Substitutions in a nanobody designed against CbpM

The target is the chaperone modulator CbpM from Pseudomonadota: MNESIDEPHAYRAEAHYEVTIEHVCLACGTDEQTIEVLVHEGVLDVAGHRPQDWRFDAAALARARRAVRLMRELHVNAAGVALALDLMDE

The starting nanobody, numbered sequentially along its chain, was: EVQLVESGGGLVQAGGSLRLSCAASGSISDSLLLRWYRQAPGKQRELVASIFFDDSTNYVDSVKGRFTISRDNAENTLYLQMNSLKPEDTAVYYCWDEPEDDDGSAYWGQGTQVTVSS

Predicted starting complex, target first:
Amino acid sequence: MNESIDEPHAYRAEAHYEVTIEHVCLACGTDEQTIEVLVHEGVLDVAGHRPQDWRFDAAALARARRAVRLMRELHVNAAGVALALDLMDE
Amino acid sequence: EVQLVESGGGLVQAGGSLRLSCAASGSISDSLLLRWYRQAPGKQRELVASIFFDDSTNYVDSVKGRFTISRDNAENTLYLQMNSLKPEDTAVYYCWDEPEDDDGSAYWGQGTQVTVSS
Repeated sequence: MNESIDEPHAYRAEAHYEVTIEHVCLACGTDEQTIEVLVHEGVLDVAGHRPQDWRFDAAALARARRAVRLMRELHVNAAGVALALDLMDE
Repeated sequence: EVQLVESGGGLVQAGGSLRLSCAASGSISDSLLLRWYRQAPGKQRELVASIFFDDSTNYVDSVKGRFTISRDNAENTLYLQMNSLKPEDTAVYYCWDEPEDDDGSAYWGQGTQVTVSS
């Protein structure tokens, strides 16, 4: 019986930084260098200090996939994709 | 929009087993990350288990060796097999989905109650 509970279909979970750079690379079909550039350009939020210790949350994983796909499809560099994603967020 | 519906909860004695199911309206084969969470009365919702797009899994320490997350892409369903249940596993269990085609949005089910009696 479904009583009186709101349905927060898009309610976001708290960040859980369980995703490694290796998972991000596999999900994106790209190399670590590309992911590092995206982090340094501010496209991706990470926990940790060094690339080998970086951990990403689920949102960063999804954003990385979009970023890499756009870089390939639009033939833009990381700065260009950072701008493109910011415009799409508006 | 994605809708998630959990089922399979119930009352079970300590040491027992339950299998939870989460049926999704969208295709889970495209999900980057699927999770089960739980929320005991008076506590915050906590992560229980994750399954990634490549079928690798992570578990919170308290359930390792007892719980198994899995998915069946053909049935479009996420599962949580819970064995050796303990009273501290009592909670509402929620499934959670991070689909690849959303802009970082994630979706929750309504939850299914699991009650483990001693």

All structures and binding effects described here were predicted by computer, and none was measured.

The first trial changed Asp54 to Gln and Asn58 to Thr in the binder's CDR2, and predicted affinity fell sharply. Asp54 had hydrogen bonded to the target's His23, and Asn58 to its Glu18. The variant could not be placed reliably on the target. Both bonds may depend on side-chain length and shape, but the two substitutions could not be judged separately. The starting design remained the baseline.

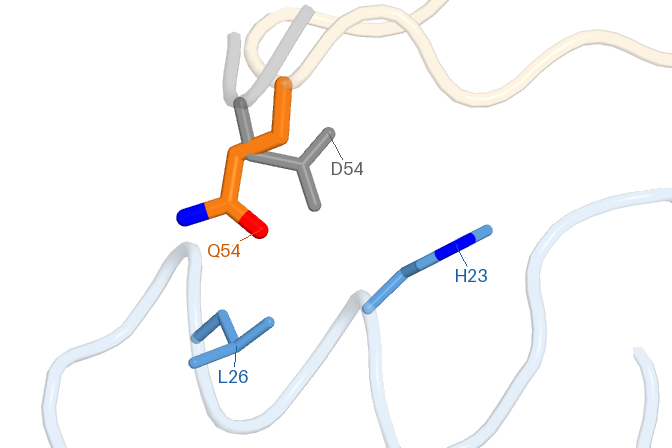
Asp54 to Gln near the target's His23 and Leu26, with the old side chain gray, the new one orange and target residues blue. These views use one predicted model apiece and draw its polar contacts as dashes; the text counts only contacts that most of the models share.

Trial 2 combined Leu33 to Glu in CDR1 with Gly104 to Asp in CDR3, for a large predicted loss. Leu33 had rested against the target's Ala58, while Gly104 had no stable contact. No dependable binding mode emerged. A carboxylate beside a small nonpolar residue is a plausible cause, though Asp104 may have contributed.

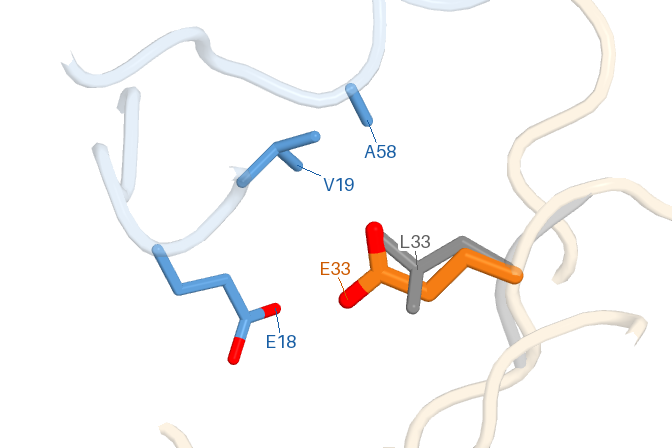
Leu33 to Glu, overlaid on the earlier design's pose, with the target's Glu18, Val19 and Ala58.

In trial 3, Ser56 to Arg in CDR2 and Asp103 to Thr in CDR3 lowered predicted affinity. Ser56 had hydrogen bonded to the target's His23, and Asp103 had grazed its Arg66. The variant's placement was uncertain. Arginine may be too long to replace a short hydroxyl contact, and threonine removed a negative charge near a target arginine.

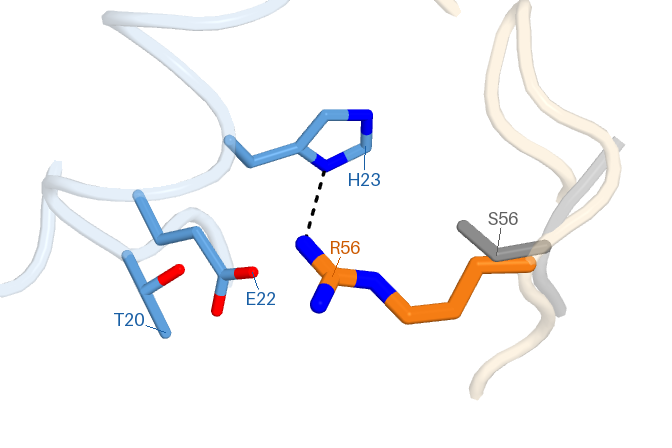
Ser56 to Arg with the target's Thr20, Glu22 and His23.

Trial 4 changed only Glu100 to Asp in CDR3, and the modelled interaction got stronger. Glutamate had formed a salt bridge with the target's Arg65. Aspartate kept it, lay against that arginine and also paired with the target's Arg69, although the binder's Tyr37 lost touch with the target's Ala13. Being one methylene shorter apparently put the same charge where both helix arginines could use it. This variant became the baseline.

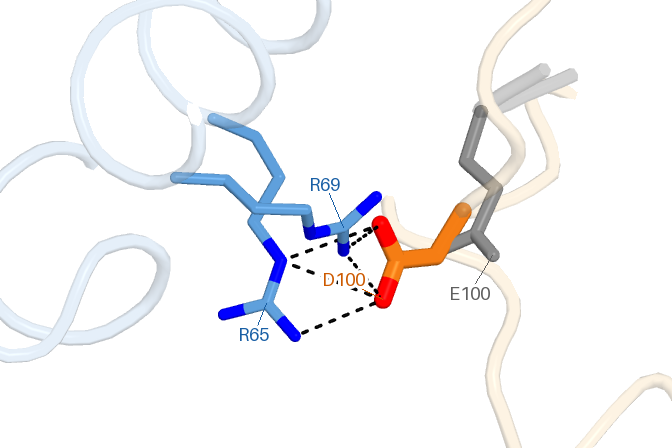
Glu100 to Asp with the target's Arg65 and Arg69.

Trial 5 paired Phe53 to Met in CDR2 with Asp100 to Glu, and predicted affinity was essentially unchanged. Methionine kept phenylalanine's contacts with the target's Leu26 and Ala27, but not with His23. The binder shifted, and Glu100 made a backbone hydrogen bond to the target's Arg65 in place of the salt bridges. Since Asp100 had been favored on its own, methionine may have offset a cost, though the contacts did not show how. The baseline was kept.

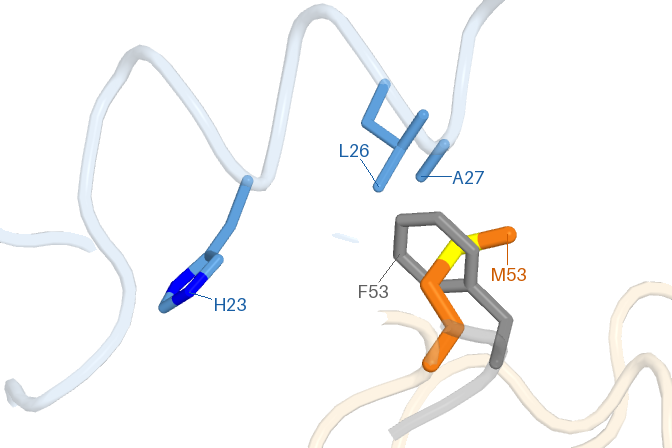
Phe53 to Met with the target's His23, Leu26 and Ala27.

For trial 6, Phe52 to Asn in CDR2 and Glu98 to Leu in CDR3, the predicted effect was negative. The phenylalanine ring had covered the target's Glu18, Val19 and His23, whereas asparagine reached only His23, to which it hydrogen bonded. Leu98 kept the contact with the target's Ala62 and added Ala58. The binder moved, and its Asp54 and Asn58 lost their hydrogen bonds to the target. One new polar bond probably could not replace a broad aromatic surface.

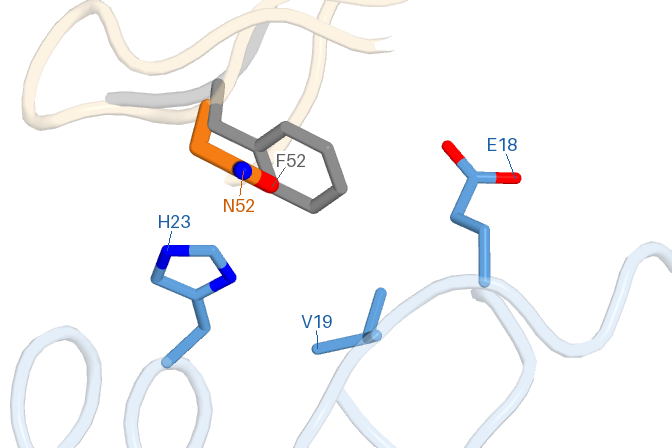
Phe52 to Asn with the target's Glu18, Val19 and His23.

Trial 7 tested Phe53 to His alone, and predicted affinity was much lower. Phenylalanine had lain against the target's His23, Leu26 and Ala27, and with histidine no reliable complex was found. Because methionine had been tolerated here, this largely nonpolar patch seemed to need a hydrophobic partner more than a ring.

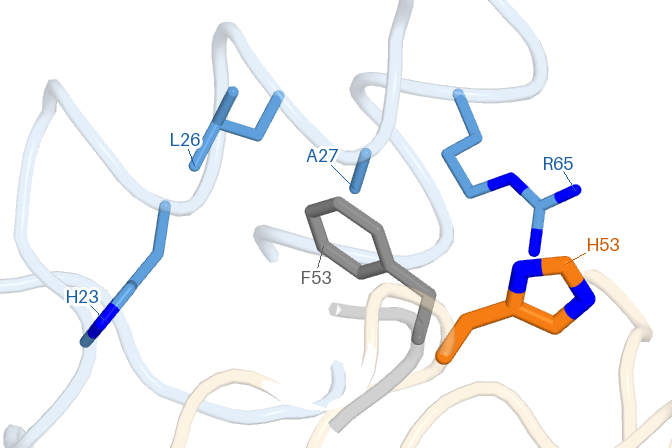
Phe53 to His with the target's His23, Leu26, Ala27 and Arg65.

Trial 8 brought Glu98 to Leu together with Gly104 to Leu and produced a predicted gain. Leu98 touched the target's Ala62, as glutamate had. Gly104 had only brushed the target's Arg66, but leucine spread across Arg65, Arg66 and Arg69, and the binder's Asp101 gained a backbone hydrogen bond to Arg69. Arginine has a hydrocarbon stem below its charged tip, so it can offer leucine a nonpolar surface. That may have outweighed contacts lost by the binder's Leu32, Leu33 and Tyr37, although neither substitution was isolated. Both entered the baseline.

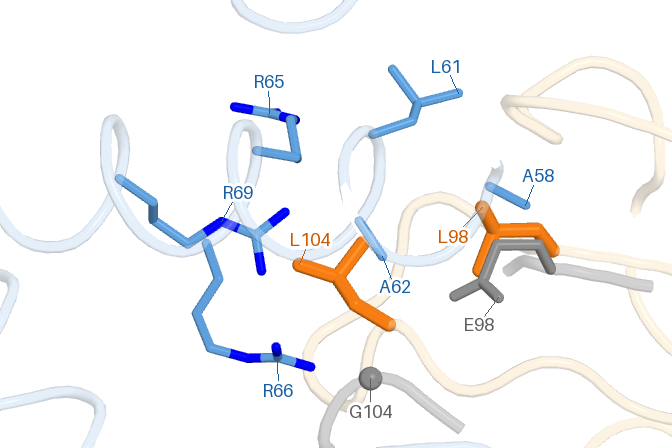
Gly104 to Leu and Glu98 to Leu with the target's Ala58, Leu61, Ala62, Arg65, Arg66 and Arg69.

With Arg35 to Leu in CDR1 and Asn58 to Arg in trial 9, the modelled interaction became far weaker. Both original residues had engaged the target's Glu18, Arg35 through a salt bridge and Asn58 through a hydrogen bond. The variant had no well-defined position on the target. Supplying a positive charge from another position apparently could not rebuild that arrangement.

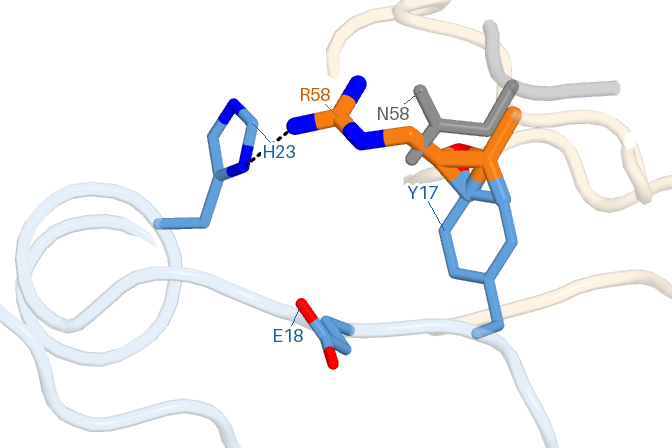
Asn58 to Arg with the target's Tyr17, Glu18 and His23.

Trial 10 introduced Asp100 to Trp and Asp103 to Phe, and the predicted effect was strongly negative. In a shifted complex, Trp100 touched the target's Ala27 and Arg65 and made a backbone hydrogen bond to the latter, but it could not reproduce aspartate's salt bridges. Phe103 lost the backbone hydrogen bond to the target's Arg66. The binder's Asp102 picked up a salt bridge with the target's Arg69, seemingly too little to compensate for removing acids from beside a basic helix.

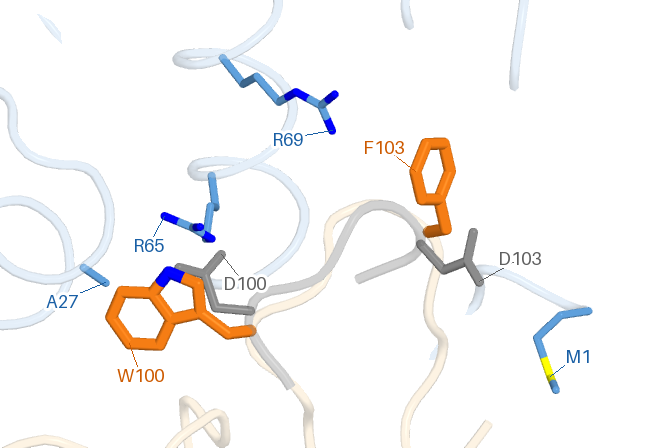
Asp100 to Trp and Asp103 to Phe with the target's Met1, Ala27, Arg65 and Arg69.

In trial 11, Arg35 to Asn and Ala106 to Ile in CDR3 caused a steep fall in predicted affinity. The short, neutral asparagine hardly reached the target's Glu18, and position 106 had no lasting contact before or after. The binder shifted, and its Ser50 and Asn58 also lost their hydrogen bonds to Glu18. Together with trial 9, this suggested that Arg35 anchors a polar network around that glutamate.

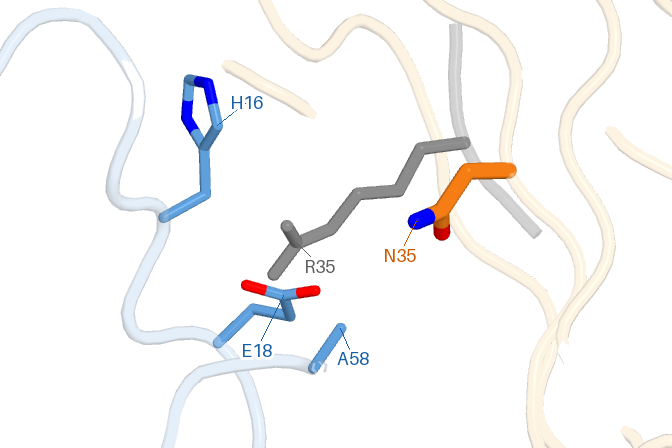
Arg35 to Asn with the target's His16, Glu18 and Ala58.

Trial 12 changed Leu33 to Arg and Phe52 to His, giving a large predicted loss. Leu33 had been only lightly in contact with the target's Glu18 and Ala58, while Phe52 had covered Glu18, Val19 and His23. The variant's binding mode was unresolved. Both substitutions made hydrophobic positions polar, as in trials 2 and 6, but their shares of the loss were unknown.

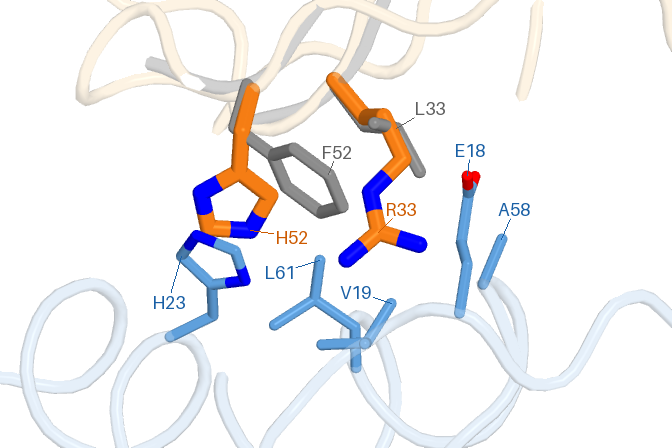
Phe52 to His and Leu33 to Arg, overlaid on the earlier design's pose, with the target's Glu18, Val19, His23, Ala58 and Leu61.

Trial 13 combined Leu34 to Met in CDR1 with Phe53 to Ile, and predicted affinity rose. Position 34 had no stable target contact with either residue, and isoleucine touched the target's Leu26 and Ala27 more lightly than phenylalanine had. The new contacts were elsewhere: the binder's Leu33, Asp54 and Asp100 settled against the target's Leu61, Leu26 and Arg65, respectively. A smaller hydrophobe at 53 may have let its neighbors approach, or Met34 may have acted from within the nanobody. Both were carried into the baseline.

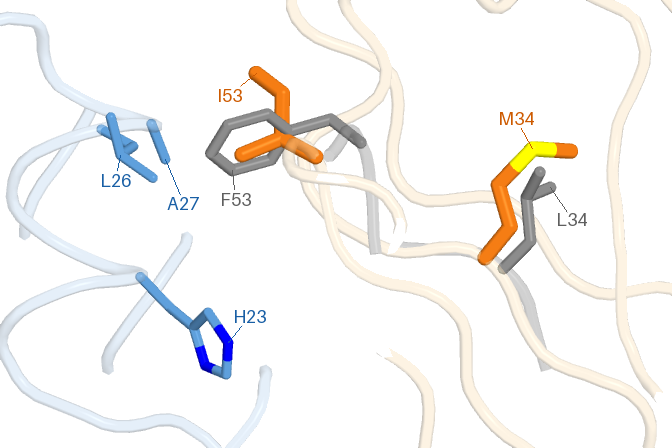
Phe53 to Ile and Leu34 to Met with the target's His23, Leu26 and Ala27.

After Asp54 to Trp and Ala106 to Tyr in trial 14, predicted affinity was far lower. Trp54 traded contact with the target's Leu26 for Val19, His23, Ala27 and Leu61. Tyr106 reached the target's Glu3, Ser4 and Ile5, hydrogen bonding to Glu3, where alanine had made no steady contact. The binder moved, however, pulling its Leu32 and Leu33 off the target's Leu61 and its Phe52 off His23. The bulky rings seemed to win new contacts at the expense of the established fit.

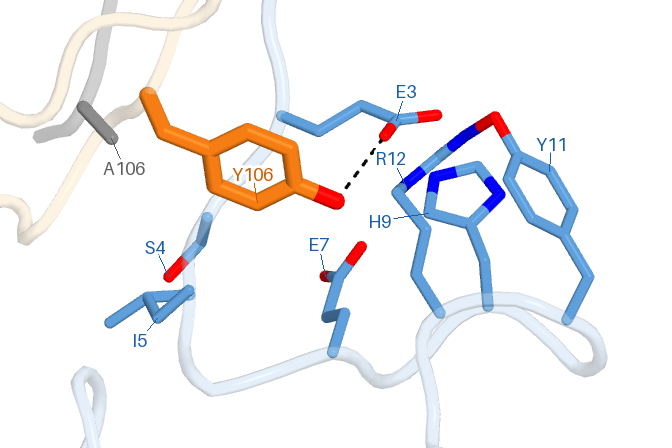
Ala106 to Tyr with the target's Glu3, Ser4, Ile5, Glu7, His9, Tyr11 and Arg12.

Trial 15 tested Leu32 to Tyr in CDR1 with Asp103 to Trp, and the modelled interaction weakened greatly. Leucine had sat among the target's Ala27, Leu61 and Arg65. Tyrosine added a hydrogen bond to Arg65 but lost Leu61, and Trp103 gave up the backbone hydrogen bond to the target's Arg66. As the binder shifted, its Asp100 lost the salt bridge with the target's Arg69. Either ring could have upset the fit along this helix.

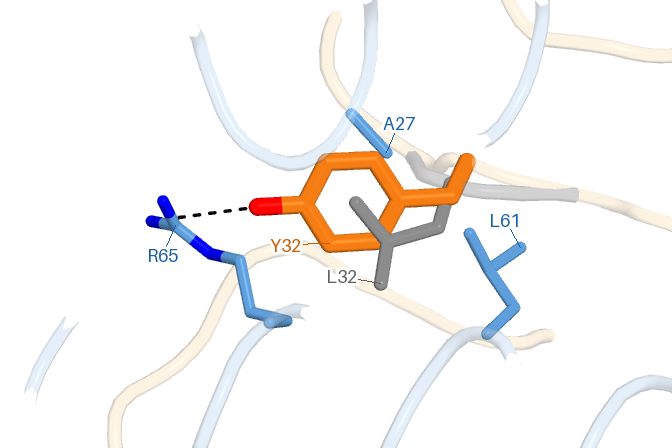
Leu32 to Tyr with the target's Ala27, Leu61 and Arg65.

The lone substitution in trial 16, Ser50 to His in CDR2, led to a large predicted loss. Serine had hydrogen bonded to the target's Glu18, whereas histidine merely pressed against it. The binder's Arg35 lost its salt bridge to that glutamate, and Phe52 lost contact with it too. The larger side chain probably crowded a site that had room only for a small hydrogen-bond donor.

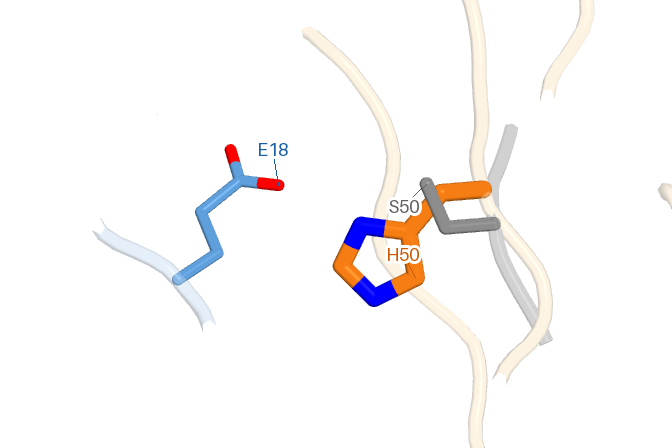
Ser50 to His with the target's Glu18.

In trial 17, Asp100 to Glu and Ala106 to Ser sent predicted affinity down sharply. Glu100 kept the salt bridge to the target's Arg65 but had only a backbone hydrogen bond to Arg69, and Ser106 made no stable contact. The complex rearranged, costing the binder's Asp101 and Asp103 their backbone hydrogen bonds and Leu104 its contact with the target's Arg65. The result agreed with trial 4. The contrast with trial 5 might reflect a CDR3 that had since become more closely fitted, or the different accompanying substitution.

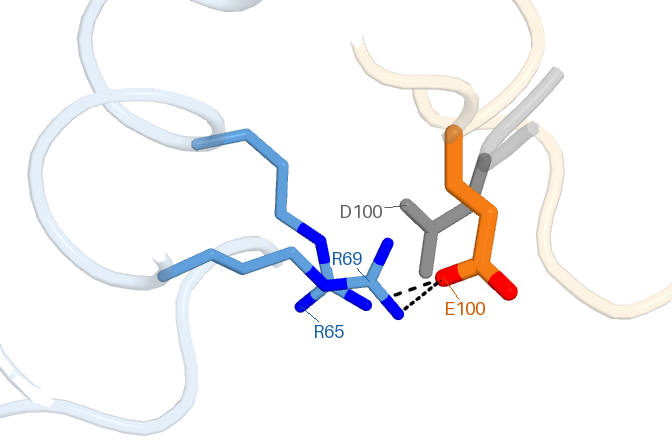
Asp100 to Glu with the target's Arg65 and Arg69.

Trial 18 made Leu32 to Trp and, in CDR3, Trp96 to Ile, with a strongly negative predicted effect. Trp32 kept the target's Leu61 and Arg65 but exchanged Ala27 for Ala62. Ile96 no longer reached the target's Ala58, which tryptophan had touched. The binder shifted, and its Leu33 and Leu98 lost their nonpolar contacts. Adding bulk at one position while removing it at another likely spoiled the match in shape.

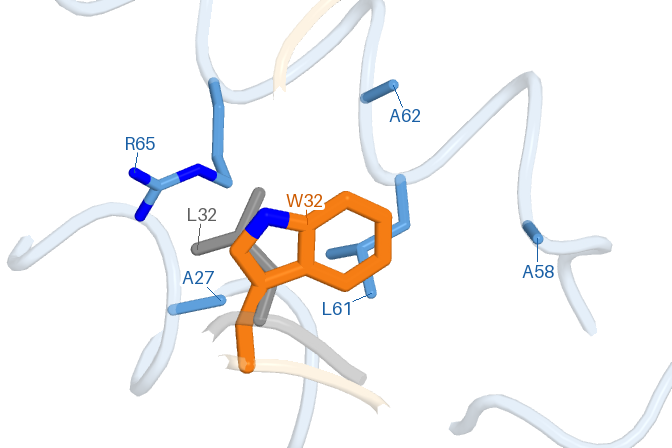
Leu32 to Trp with the target's Ala27, Ala58, Leu61, Ala62 and Arg65.

Trial 19 changed Leu98 to Val alone, and predicted affinity fell a long way. Leucine had rested on the target's Ala62, while valine only skimmed Ala58 and Ala62. The binder's Leu33 gained contact with the target's Ala58, but Asp100 no longer lay against Arg65. Hydrophobicity alone seemed insufficient: both leucine and the original glutamate were long enough to reach Ala62, and valine was apparently too short.

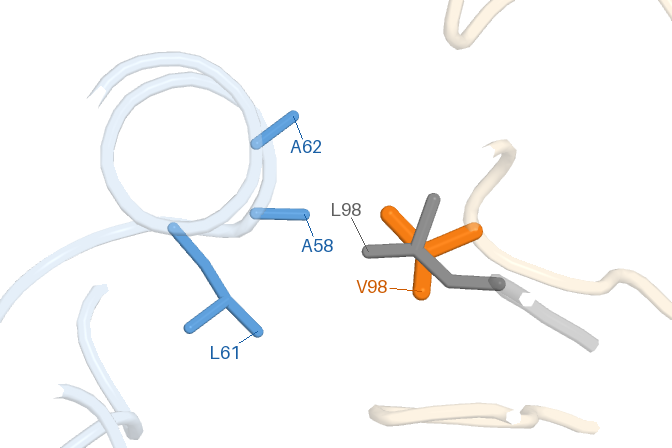
Leu98 to Val with the target's Ala58, Leu61 and Ala62.

The best design overall came from trial 13. It carried Leu34 to Met, Phe53 to Ile, Glu98 to Leu, Glu100 to Asp and Gly104 to Leu, and it had a confidently modelled interface and much higher predicted affinity than the starting nanobody.

Its sequence was: EVQLVESGGGLVQAGGSLRLSCAASGSISDSLLMRWYRQAPGKQRELVASIFIDDSTNYVDSVKGRFTISRDNAENTLYLQMNSLKPEDTAVYYCWDLPDDDDLSAYWGQGTQVTVSS

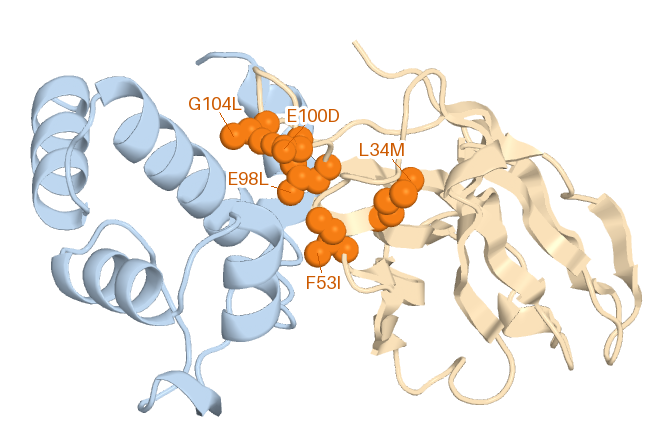
The final complex, with the target pale blue, the binder pale orange and side chains that differ from the start as orange spheres.

The predictions favored a precise polar fit around the target's Glu18, with binder Arg35 supplying the charge, Ser50 and Asn58 the hydrogen bonds, and Phe52 a nonpolar cover extending to Val19 and His23. Binder Ser56 added a hydrogen bond to that histidine. Near the target's Leu26 and Ala27, position 53 was best served by a hydrophobic side chain, which did not have to be aromatic.

Along the target helix from Ala58 to Arg69, the predictions favored leucines at binder positions 32, 33, 98 and 104, with Trp96 reaching Ala58. They also favored a short acid at 100 to pair with the target's Arg65 and Arg69, supported by backbone hydrogen bonds involving binder Asp101 and Asp103. Many of these preferences were inferred from paired substitutions, and only those at 50, 53, 98 and 100 were tested singly. The changes to avoid, on this computed evidence, were removing Arg35, crowding Ser50, making the hydrophobic positions polar, shortening Leu98, and adding large aromatic rings that displaced the existing contacts.